# Antibody Fv variants against a Streptomyces aminoglycoside 2'-N-acetyltransferase

The starting design was an antibody Fv whose heavy chain (HC) and light chain (LC) sat on a largely acidic surface of a Streptomyces aminoglycoside 2'-N-acetyltransferase. All structures and outcomes here were computed, and none was confirmed by experiment.

Target sequence: MTEAILRTAHTCRLAPAALDEIRAFLDTAFEGDFGDDDWDHGLGGIHAWVRDGSGLLAHGSVVQRRVVHLGRSYRIGYVEAVAVRADRRREGLGGRITAALEDSTFVRGAAGRGLPAGSGTLVFDWRDGDVM

Starting design: VH: DVQLQESGPSLVKPSQTLSLTCSVTGDAISNLAISWIRKFPGNRLEYMGYVTRRGRTGYNPSLKSRISITRDTSKNQYYLDLNSVTTEDTATYYCANFLPEYWGQGTLVTVSA VL: DIVLTQSPATLSVTPGNSVSLSCRASQSVGGSLHWYQQKSHESPRLLIKYTNVLDSGIPSRFSGSGSGTDFTLSINSVETEDFGMYFCQQLYNKNRTFGGGTKLEIK

Here is the predicted structure of the unmutated complex.
């Protein structure tokens, strides 16, 4: 039995071959609607992915960014490049990916879904037509 | 069920443009990602290119200078244009979805003087 | 481009026996390797997607295995309706390619 295993790692810990595989997965999962700009936006943070004997099943990344609002600096996480393989959708894999990304971020606020009032917040950046 | 049907001329002269239409019918699925594939005499398959749900295209590098894939989403029609054809472009042409899973019936196009 | 090499080119088999068809990729395609059947005068039919996932409606005598560069389509107890052409196809990158095919014919 090959179980679906979730892993996380920072971009800098992923070998070029692993990054190529993730890029290939995203290209297919978005049916070609995933460009170099989309790829670049998902690099430099924490990746989460699920794999079994058939390959990658799901992926997402969270990239830390700094936002200044009303003279204060906040660290926020943008969730990028979230996809689930077409034949494995509606099995909760998207939720597992986002939960793992939230758990792996350095800062988690009480309002993890929006820009905070003075605390770190995970902000999700979902594309139109993305499948979760 | 989604159904795909190729249409266009069965005979094209060398140096002309081969133009085919893929019509999508069945379920109320609009705005598909559509691929074009051809099968040569001798059973060799070649992936030609695609148009995505958002209208982006990608082409086989060997065809990139001659191929254009376009669409009219209001008609659920997708078009293949292949310029400057030669007898080596004689093949059965298929439209299909992205993977592909669903294929049209195919249309034989012969390129001959 | 990723070249897919299928072998053998032709495979003769008596119905009831089992066979294995090979597809070798020139570089790793991960698990993004799909198998199609094409009978005379028909469009290709998807059999196996993502190396080992049987497409809906495909008989369980078909199975797929492999990873990276070496892939196998297995047919357990070949039936007369199984004769025809078999193609592998990679969807690892945007420059998708097909293998040259294996003809499965009656011995």
């Amino acid at each position: 039995m090959t179980e679906a295993i979730l892993r996380t790692a920072h971009t800098c810990r992923l070998a070029p071959a692993a990054l190529d595989e993730i890029r290939a997965f995203l290209d297919t999962a978005f049916e070609g609607d995933f460009g170099d700009d989309d790829w670049d936006h998902g690099l430099g943070g924490i990746h989460a992915w699920v794999r079994d004997g058939s390959g990658l099943l799901a992926h997402g990344s969270v990239v830390q960014r700094r936002v200044v609002h009303l003279g204060r600096s906040y660290r926020i996480g943008y969730v990028e490049a979230v996809a689930v393989r077409a034949d494995r959708r509606r099995e909760g894999l998207g939720g597992r990916i986002t939960a793992a990304l939230e758990d792996s971020t350095f800062v988690r606020g009480a309002a993890g879904r929006g820009l905070p009032a003075g605390s770190g917040t995970l902000v999700f950046d979902w594309r139109d037509g993305d499948v979760m | 069920d989604v159904q795909l049907q190729e249409s266009g001329p069965s005979l094209v002269k060398p140096s002309q443009t081969l133009s085919l239409t893929c019509s999508v019918t069945g379920d109320a699925i609009s705005n598909l990602a559509i691929s074009w594939i051809r099968k040569f005499p001798g059973n060799r398959l070649e992936y030609m290119g695609y148009v995505t749900r958002r209208g982006r295209t990608g082409y086989n590098p060997s065809l990139k200078s001659r191929i254009s894939i376009t669409r009219d989403t209001s008609k659920n029609q997708y078009y293949l244009d292949l310029n400057s054809v030669t007898t080596e472009d004689t093949a059965t042409y298929y439209c299909a979805n992205f993977l592909p899973e669903y294929w049209g019936q195919g249309t034989l196009v012969t390129v001959s003087a | 481009d990723i070249v897919l090499t299928q072998s053998p080119a032709t495979l003769s088999v008596t119905p009831g026996n089992s066979v294995s068809l090979s597809c070798r990729a020139s570089q790793s395609v991960g698990g993004s390797l799909h198998w199609y059947q094409q009978k005379s005068h028909e469009s290709p039919r998807l059999l196996i997607k993502y190396t080992n996932v049987l497409d809906s409606g495909i008989p369980s005598r078909f199975s797929g295995s492999g990873s990276g560069t070496d892939f196998t389509l297995s047919i357990n107890s070949v039936e007369t309706e199984d004769f025809g052409m078999y193609f592998c196809q990679q969807l690892y990158n945007k420059n998708r390619t097909f293998g040259g095919g294996t003809k499965l014919e009656i011995k």

Numbering runs sequentially along each chain, and residues without an HC or LC label belong to the target.

The HC held the loop from Glu31 to Asp33. HC Ala33 and Phe98 rested against Glu31, HC Arg53 formed a salt bridge with it, and HC Thr52 hydrogen-bonded to Asp33. The third LC loop lay along the helix carrying Ala24, Asp27 and Thr28, while LC Tyr50 and Asn52 met Arg85 and Ser54, respectively.

## LC G31A, Y50F and V53T

The LC G31A, Y50F and V53T variant was predicted to lose affinity. LC Ala31 leaned on Ser54, LC Phe50 extended its contact from Arg85 to Ala86 and Asp87, and LC Thr53 hydrogen-bonded to Asp87. However, HC Ala33 left Glu31 and LC Tyr92 left Glu21, which may have outweighed those gains. The starting design remained the parent sequence.

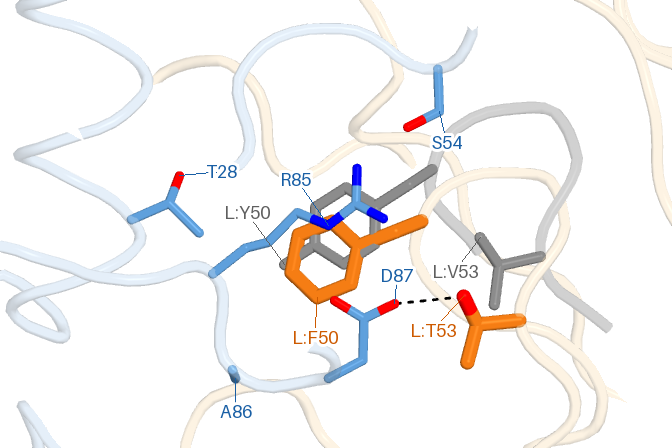
LC Y50F and V53T near Ser54, Arg85 and Asp87, with old side chains gray, new ones orange and target residues blue. The close-ups each come from a single predicted structure, whose polar contacts are dashed; the text follows the consensus of the predictions, so the two can differ.

## HC R54S and F98L, LC Y92P

The bottom line on HC R54S and F98L with LC Y92P was much poorer predicted binding. No reliable pose emerged. The swaps shortened a residue beside Asp33 and removed aromatic rings from both the Glu31 loop and the helix, so the cause could not be singled out.

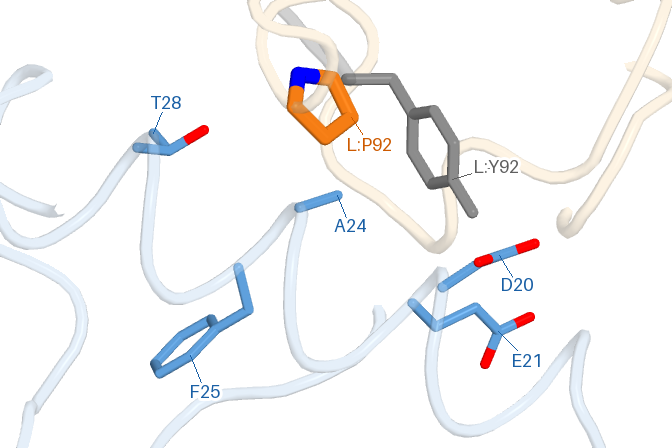
LC Y92P beside Glu21 and Ala24.

## HC A33L and R54G, LC G31R

In silico, HC A33L and R54G with LC G31R lowered affinity sharply. The complex could not be modelled with confidence. Larger side chains may have crowded Glu31 and Ser54, or glycine may have loosened the HC loop that bonded to Asp33.

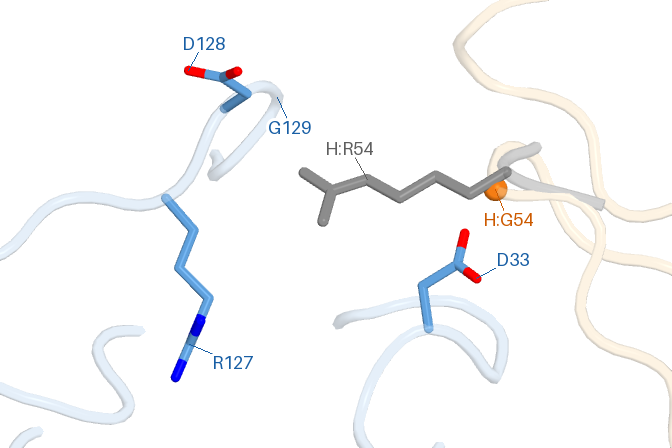
HC R54G near Asp33 and Asp128, laid onto the parent's pose.

## HC R56V, LC Y50K and K94T

The variant with HC R56V and LC Y50K and K94T was thought to be far less able to bind. Its placement was uncertain. It removed positive charges near Asp38 and Asp27 and put one where LC Tyr50 had met Arg85, all plausibly unfavorable.

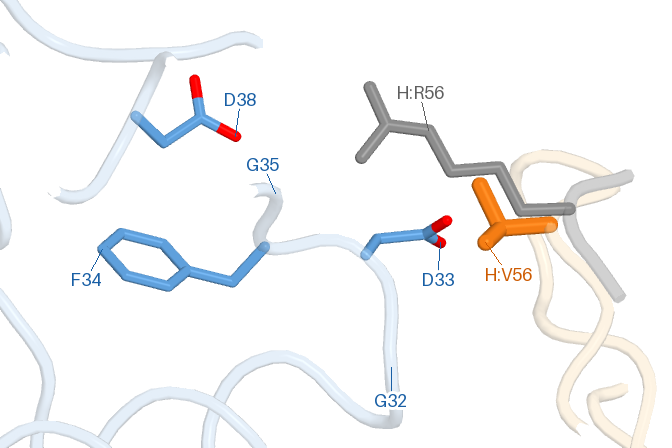
HC R56V near Asp33 and Asp38, laid onto the parent's pose.

## HC F98K

For HC F98K, the computed call was greatly weakened binding. This swap alone left no dependable pose. HC Phe98, in the third heavy loop, had covered Glu31 and Gly32. Although lysine could pair with glutamate, the site apparently needed the broad, nonpolar ring more than a charge.

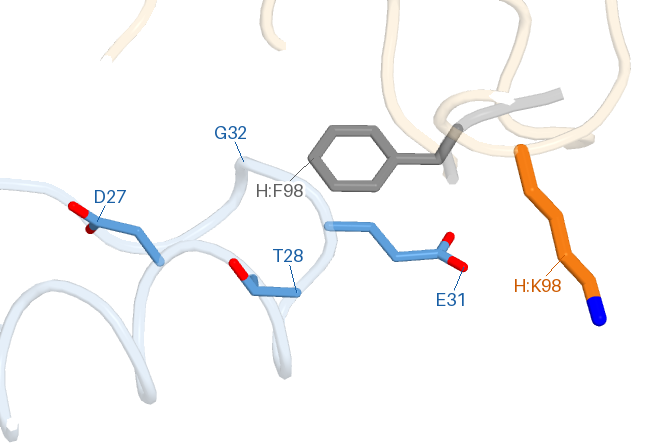
HC F98K near Glu31 and Gly32, laid onto the parent's pose.

## LC S32L

What LC S32L produced was tighter predicted binding. LC Ser32, in the first light loop, had made no consistent contact, whereas leucine reached Ala24 and probably buried a small nonpolar patch on the helix. LC Leu91 lost its hold on Thr28, but LC Lys94 also no longer sat close to the like-charged Arg23. This variant became the parent sequence.

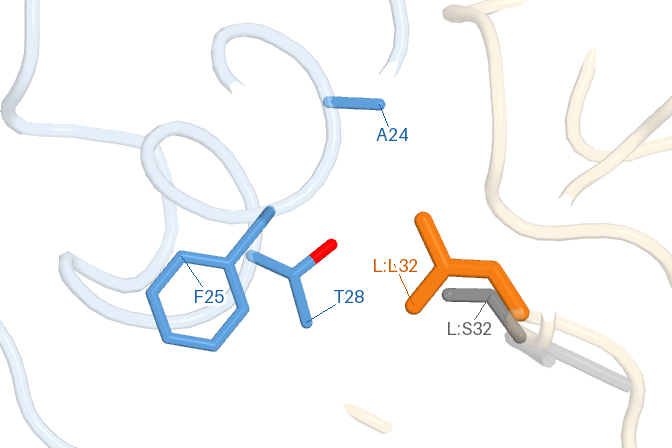
LC S32L beside Ala24 and Thr28.

## HC R54E

The HC R54E variant was predicted to keep the parent's affinity. Glutamate brought a like charge close to Asp33, yet preserved the packing and backbone hydrogen bond there. The position seemed to contribute more through its main chain than its charge. The swap was not kept.

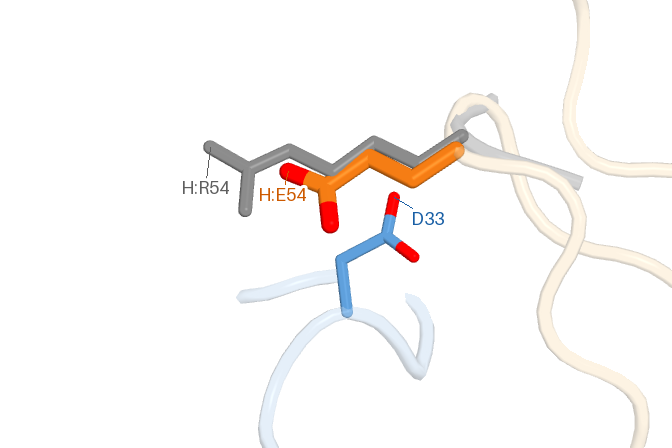
HC R54E beside Asp33.

## HC R53K

The bottom line on HC R53K was that modelled binding was unaffected. Lysine took over the salt bridge to Glu31, suggesting that either positive side chain would serve. The parent sequence kept arginine.

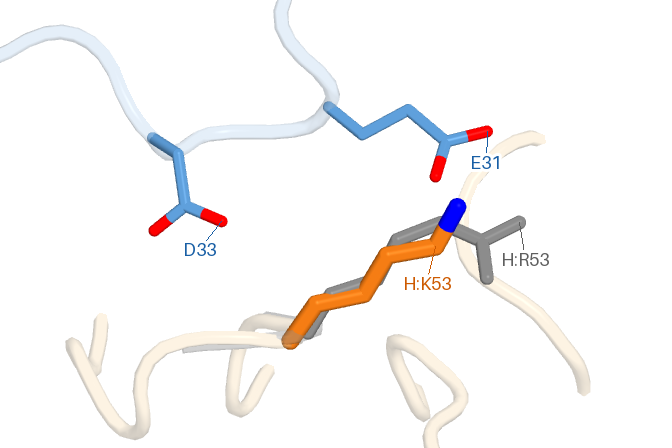
HC R53K near Glu31 and Asp33.

## LC G31T, Y92F and K94R

In silico, LC G31T, Y92F and K94R raised affinity. LC Gly31 had only grazed Ser54, while threonine hydrogen-bonded to its backbone and pressed against Gly55. LC Phe92 stayed on Asp20 and Ala24 but gave up tyrosine's hydrogen bond to Glu21.

LC Lys94 had no stable partner in the parent. Arginine, whose guanidinium can donate several hydrogen bonds, formed a salt bridge with Asp27 and bonded to the backbone of Gly32 and Phe34, despite lying near Arg23. No swap could be credited alone, and all three entered the parent sequence.

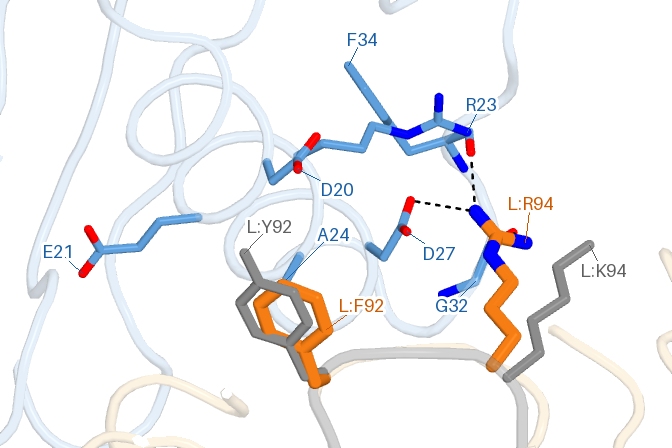
LC Y92F and K94R near Asp20, Ala24, Asp27, Gly32 and Phe34.

## HC T52S, R53K and L99H

The HC T52S, R53K and L99H variant was thought to be about as able to bind as its parent. HC Ser52 kept the hydrogen bond to Asp33, and HC Lys53 kept the bridge to Glu31. New bonds from HC His99 to Glu31 and HC Arg56 to Asp38 may have been offset as HC Ala33 left Glu31 and LC Arg94 left Gly32. The parent sequence stood.

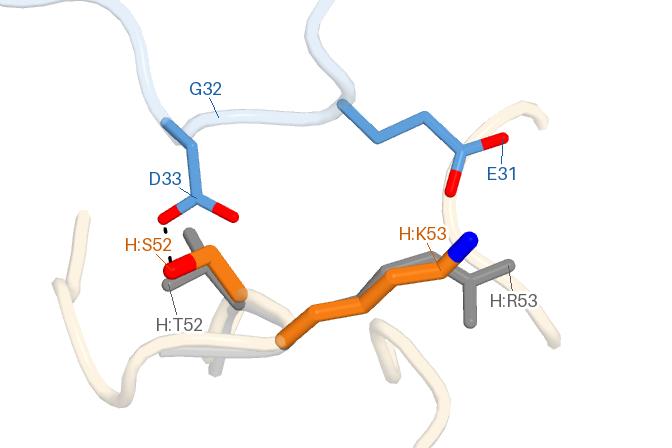
HC T52S and R53K beside Glu31, Gly32 and Asp33.

## LC K49R, F92W and R94N

For LC K49R, F92W and R94N, the computed call was essentially unchanged binding. Framework position LC 49 still only brushed Asp87, and LC Asn94 lost arginine's salt bridge and hydrogen bonds. LC Trp92 added contact with Glu21, and LC Leu91 regained its bond to Thr28. Either these compensated, or LC Arg94 mattered less than its contacts implied. None of the swaps was kept.

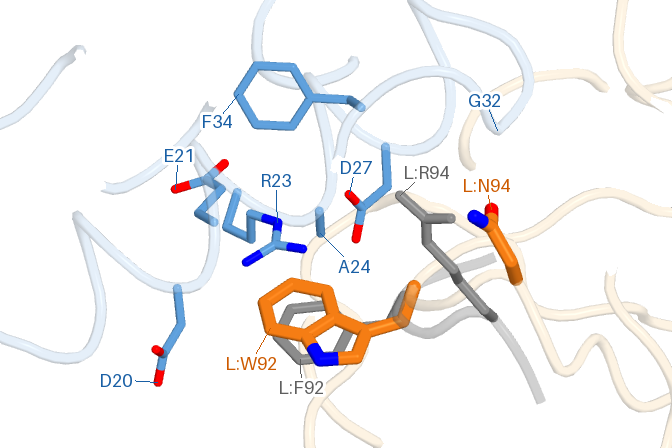
LC R94N and F92W near Glu21, Ala24, Asp27 and Gly32.

## HC F98L, LC Y50L and R96E

What HC F98L with LC Y50L and R96E produced was far weaker predicted binding. No trustworthy pose was found. Leucines replaced the rings against Glu31 and Arg85, and a charge reversal near Thr28 made the binder more negative toward an acidic surface. Any of these could have contributed.

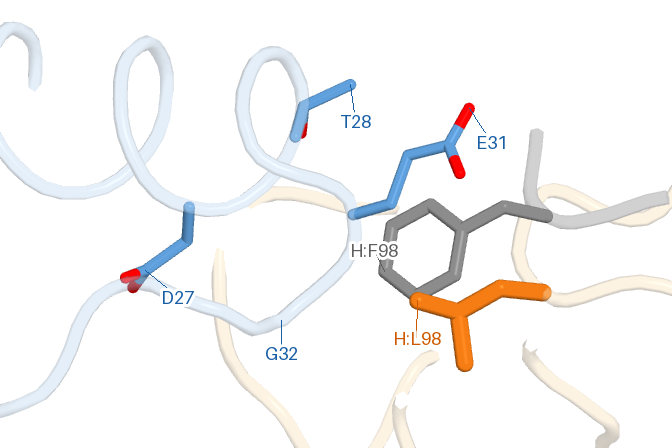
HC F98L near Glu31 and Gly32.

## HC T52D, LC L32G and F92L

The variant with HC T52D and LC L32G and F92L was predicted to lose much of its affinity. HC Asp52 lacked threonine's hydroxyl and lost the hydrogen bond to Asp33, and the backbone bonds from HC Arg53 and Arg54 went too. LC Gly32 and Leu92 both fell short of Ala24. New salt bridges from HC Arg54 to Asp33 and Asp38 evidently did not make up for these losses.

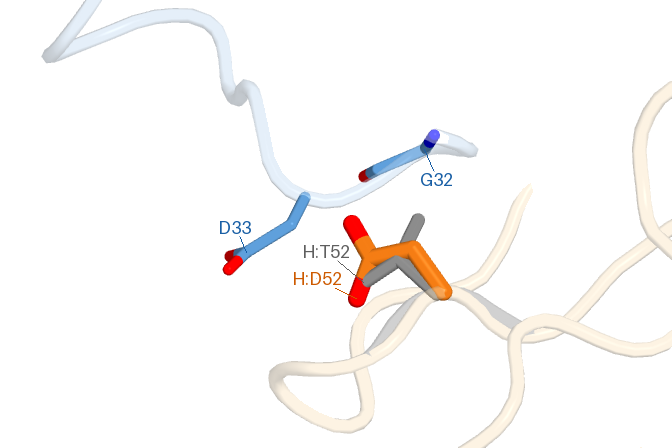
HC T52D beside Gly32 and Asp33, with the parent laid onto the new pose.

## HC R53K in the newer parent sequence

The bottom line on HC R53K in this background was no real change in predicted binding. Lysine preserved both the Glu31 salt bridge and the backbone bond to Asp33, again appearing interchangeable with arginine. It was not carried forward.

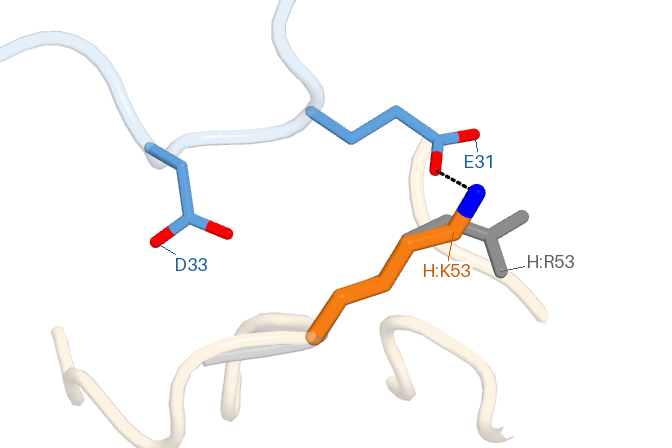
HC R53K beside Glu31 and Asp33.

## HC R56Y and F98L, LC R94Y

In silico, HC R56Y and F98L with LC R94Y lowered affinity steeply. HC Tyr56 only skimmed Asp33, HC Leu98 reached Glu31 but no longer Gly32, and LC Tyr94 found no lasting partner. HC Ala33 also left Glu31. Since the loss of LC Arg94 had been tolerated once, the missing HC Phe98 ring was a plausible, unproven cause.

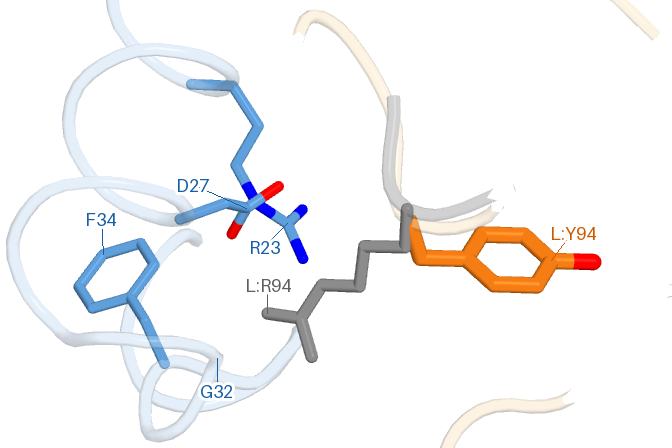
LC R94Y near Asp27, Gly32 and Phe34.

## LC Y50I, V53E and F92I

The LC Y50I, V53E and F92I variant was thought to be much less able to bind. LC Ile50 still met Arg85. LC Glu53, replacing a valine that made little contact, bonded to Ser54 and Arg85 but sat near the like-charged Asp87. LC Ile92 lost Ala24, and LC Thr31 lost Ser54 and Gly55, so the new polar bonds seemed a poor trade.

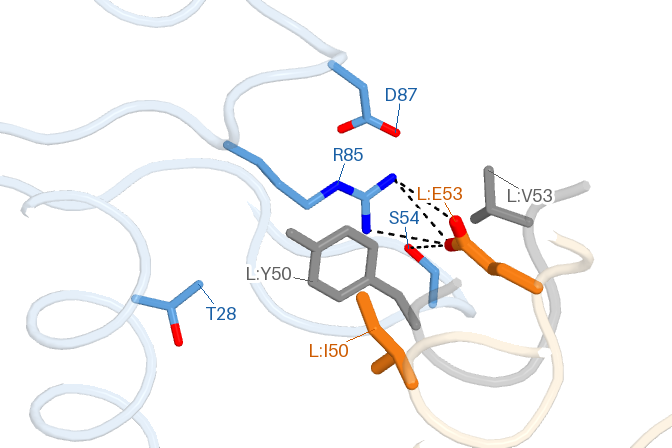
LC V53E and Y50I near Ser54, Arg85 and Asp87.

## HC T52K, R54W and F98Y

For HC T52K, R54W and F98Y, the computed call was severely weakened binding. The prediction did not settle on a credible pose. All three swaps enlarged residues lining the loop from Glu31 to Asp33, so crowding was possible, and lysine also removed the hydroxyl that had bonded to Asp33.

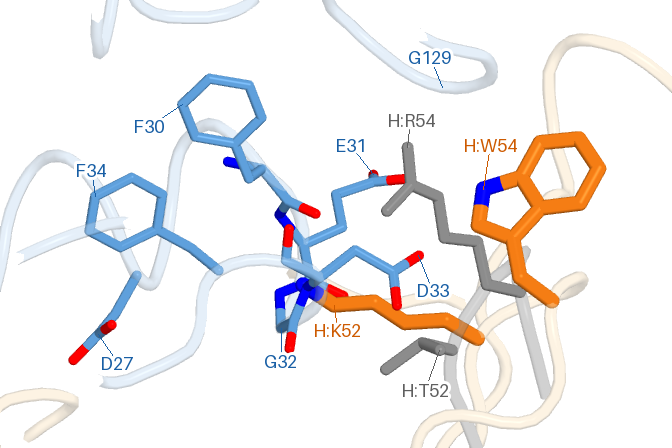
HC R54W and T52K near Gly32 and Asp33, laid onto the parent's pose.

## Final design

The best design carried LC G31T, S32L, Y92F and K94R with the original HC. Its interface was modelled with confidence, and it was predicted to bind far better than the start.

Final sequence: VH: DVQLQESGPSLVKPSQTLSLTCSVTGDAISNLAISWIRKFPGNRLEYMGYVTRRGRTGYNPSLKSRISITRDTSKNQYYLDLNSVTTEDTATYYCANFLPEYWGQGTLVTVSA VL: DIVLTQSPATLSVTPGNSVSLSCRASQSVGTLLHWYQQKSHESPRLLIKYTNVLDSGIPSRFSGSGSGTDFTLSINSVETEDFGMYFCQQLFNRNRTFGGGTKLEIK

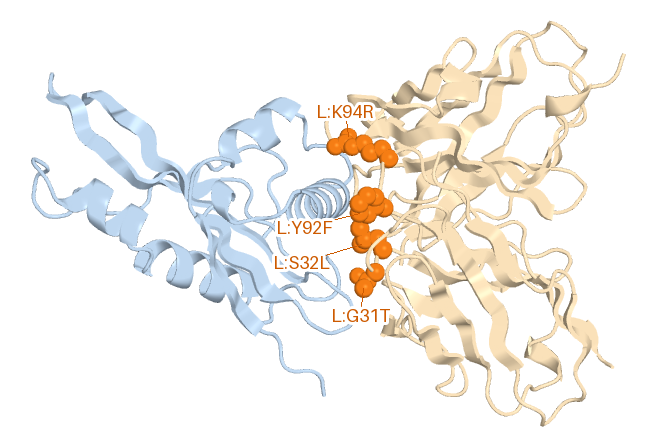
The final complex, with the target pale blue, the binder pale orange and side chains differing from the start as orange spheres.

## What this target wanted from a binder

At the loop from Glu31 to Asp33, the predictions favored phenylalanine at HC 98, a small hydroxyl side chain at HC 52, and arginine or lysine at HC 53. HC 54 tolerated a charge reversal with its backbone bond intact.

On the helix, they favored leucine at LC 32 and an aromatic ring at LC 92, both covering Ala24. LC Thr31 at Ser54 and LC Arg94 at Asp27 belonged to a beneficial combination, although the arginine was replaceable in one variant. LC Tyr50 stayed against Arg85.

The clearest swap to avoid was HC F98K. Every other variant that replaced HC Phe98 or LC Tyr50, charged HC 52, or removed the ring at LC 92 also fared worse, though always alongside other swaps. Overall, the predictions favored extending the LC contacts while preserving the HC grip on the acidic loop.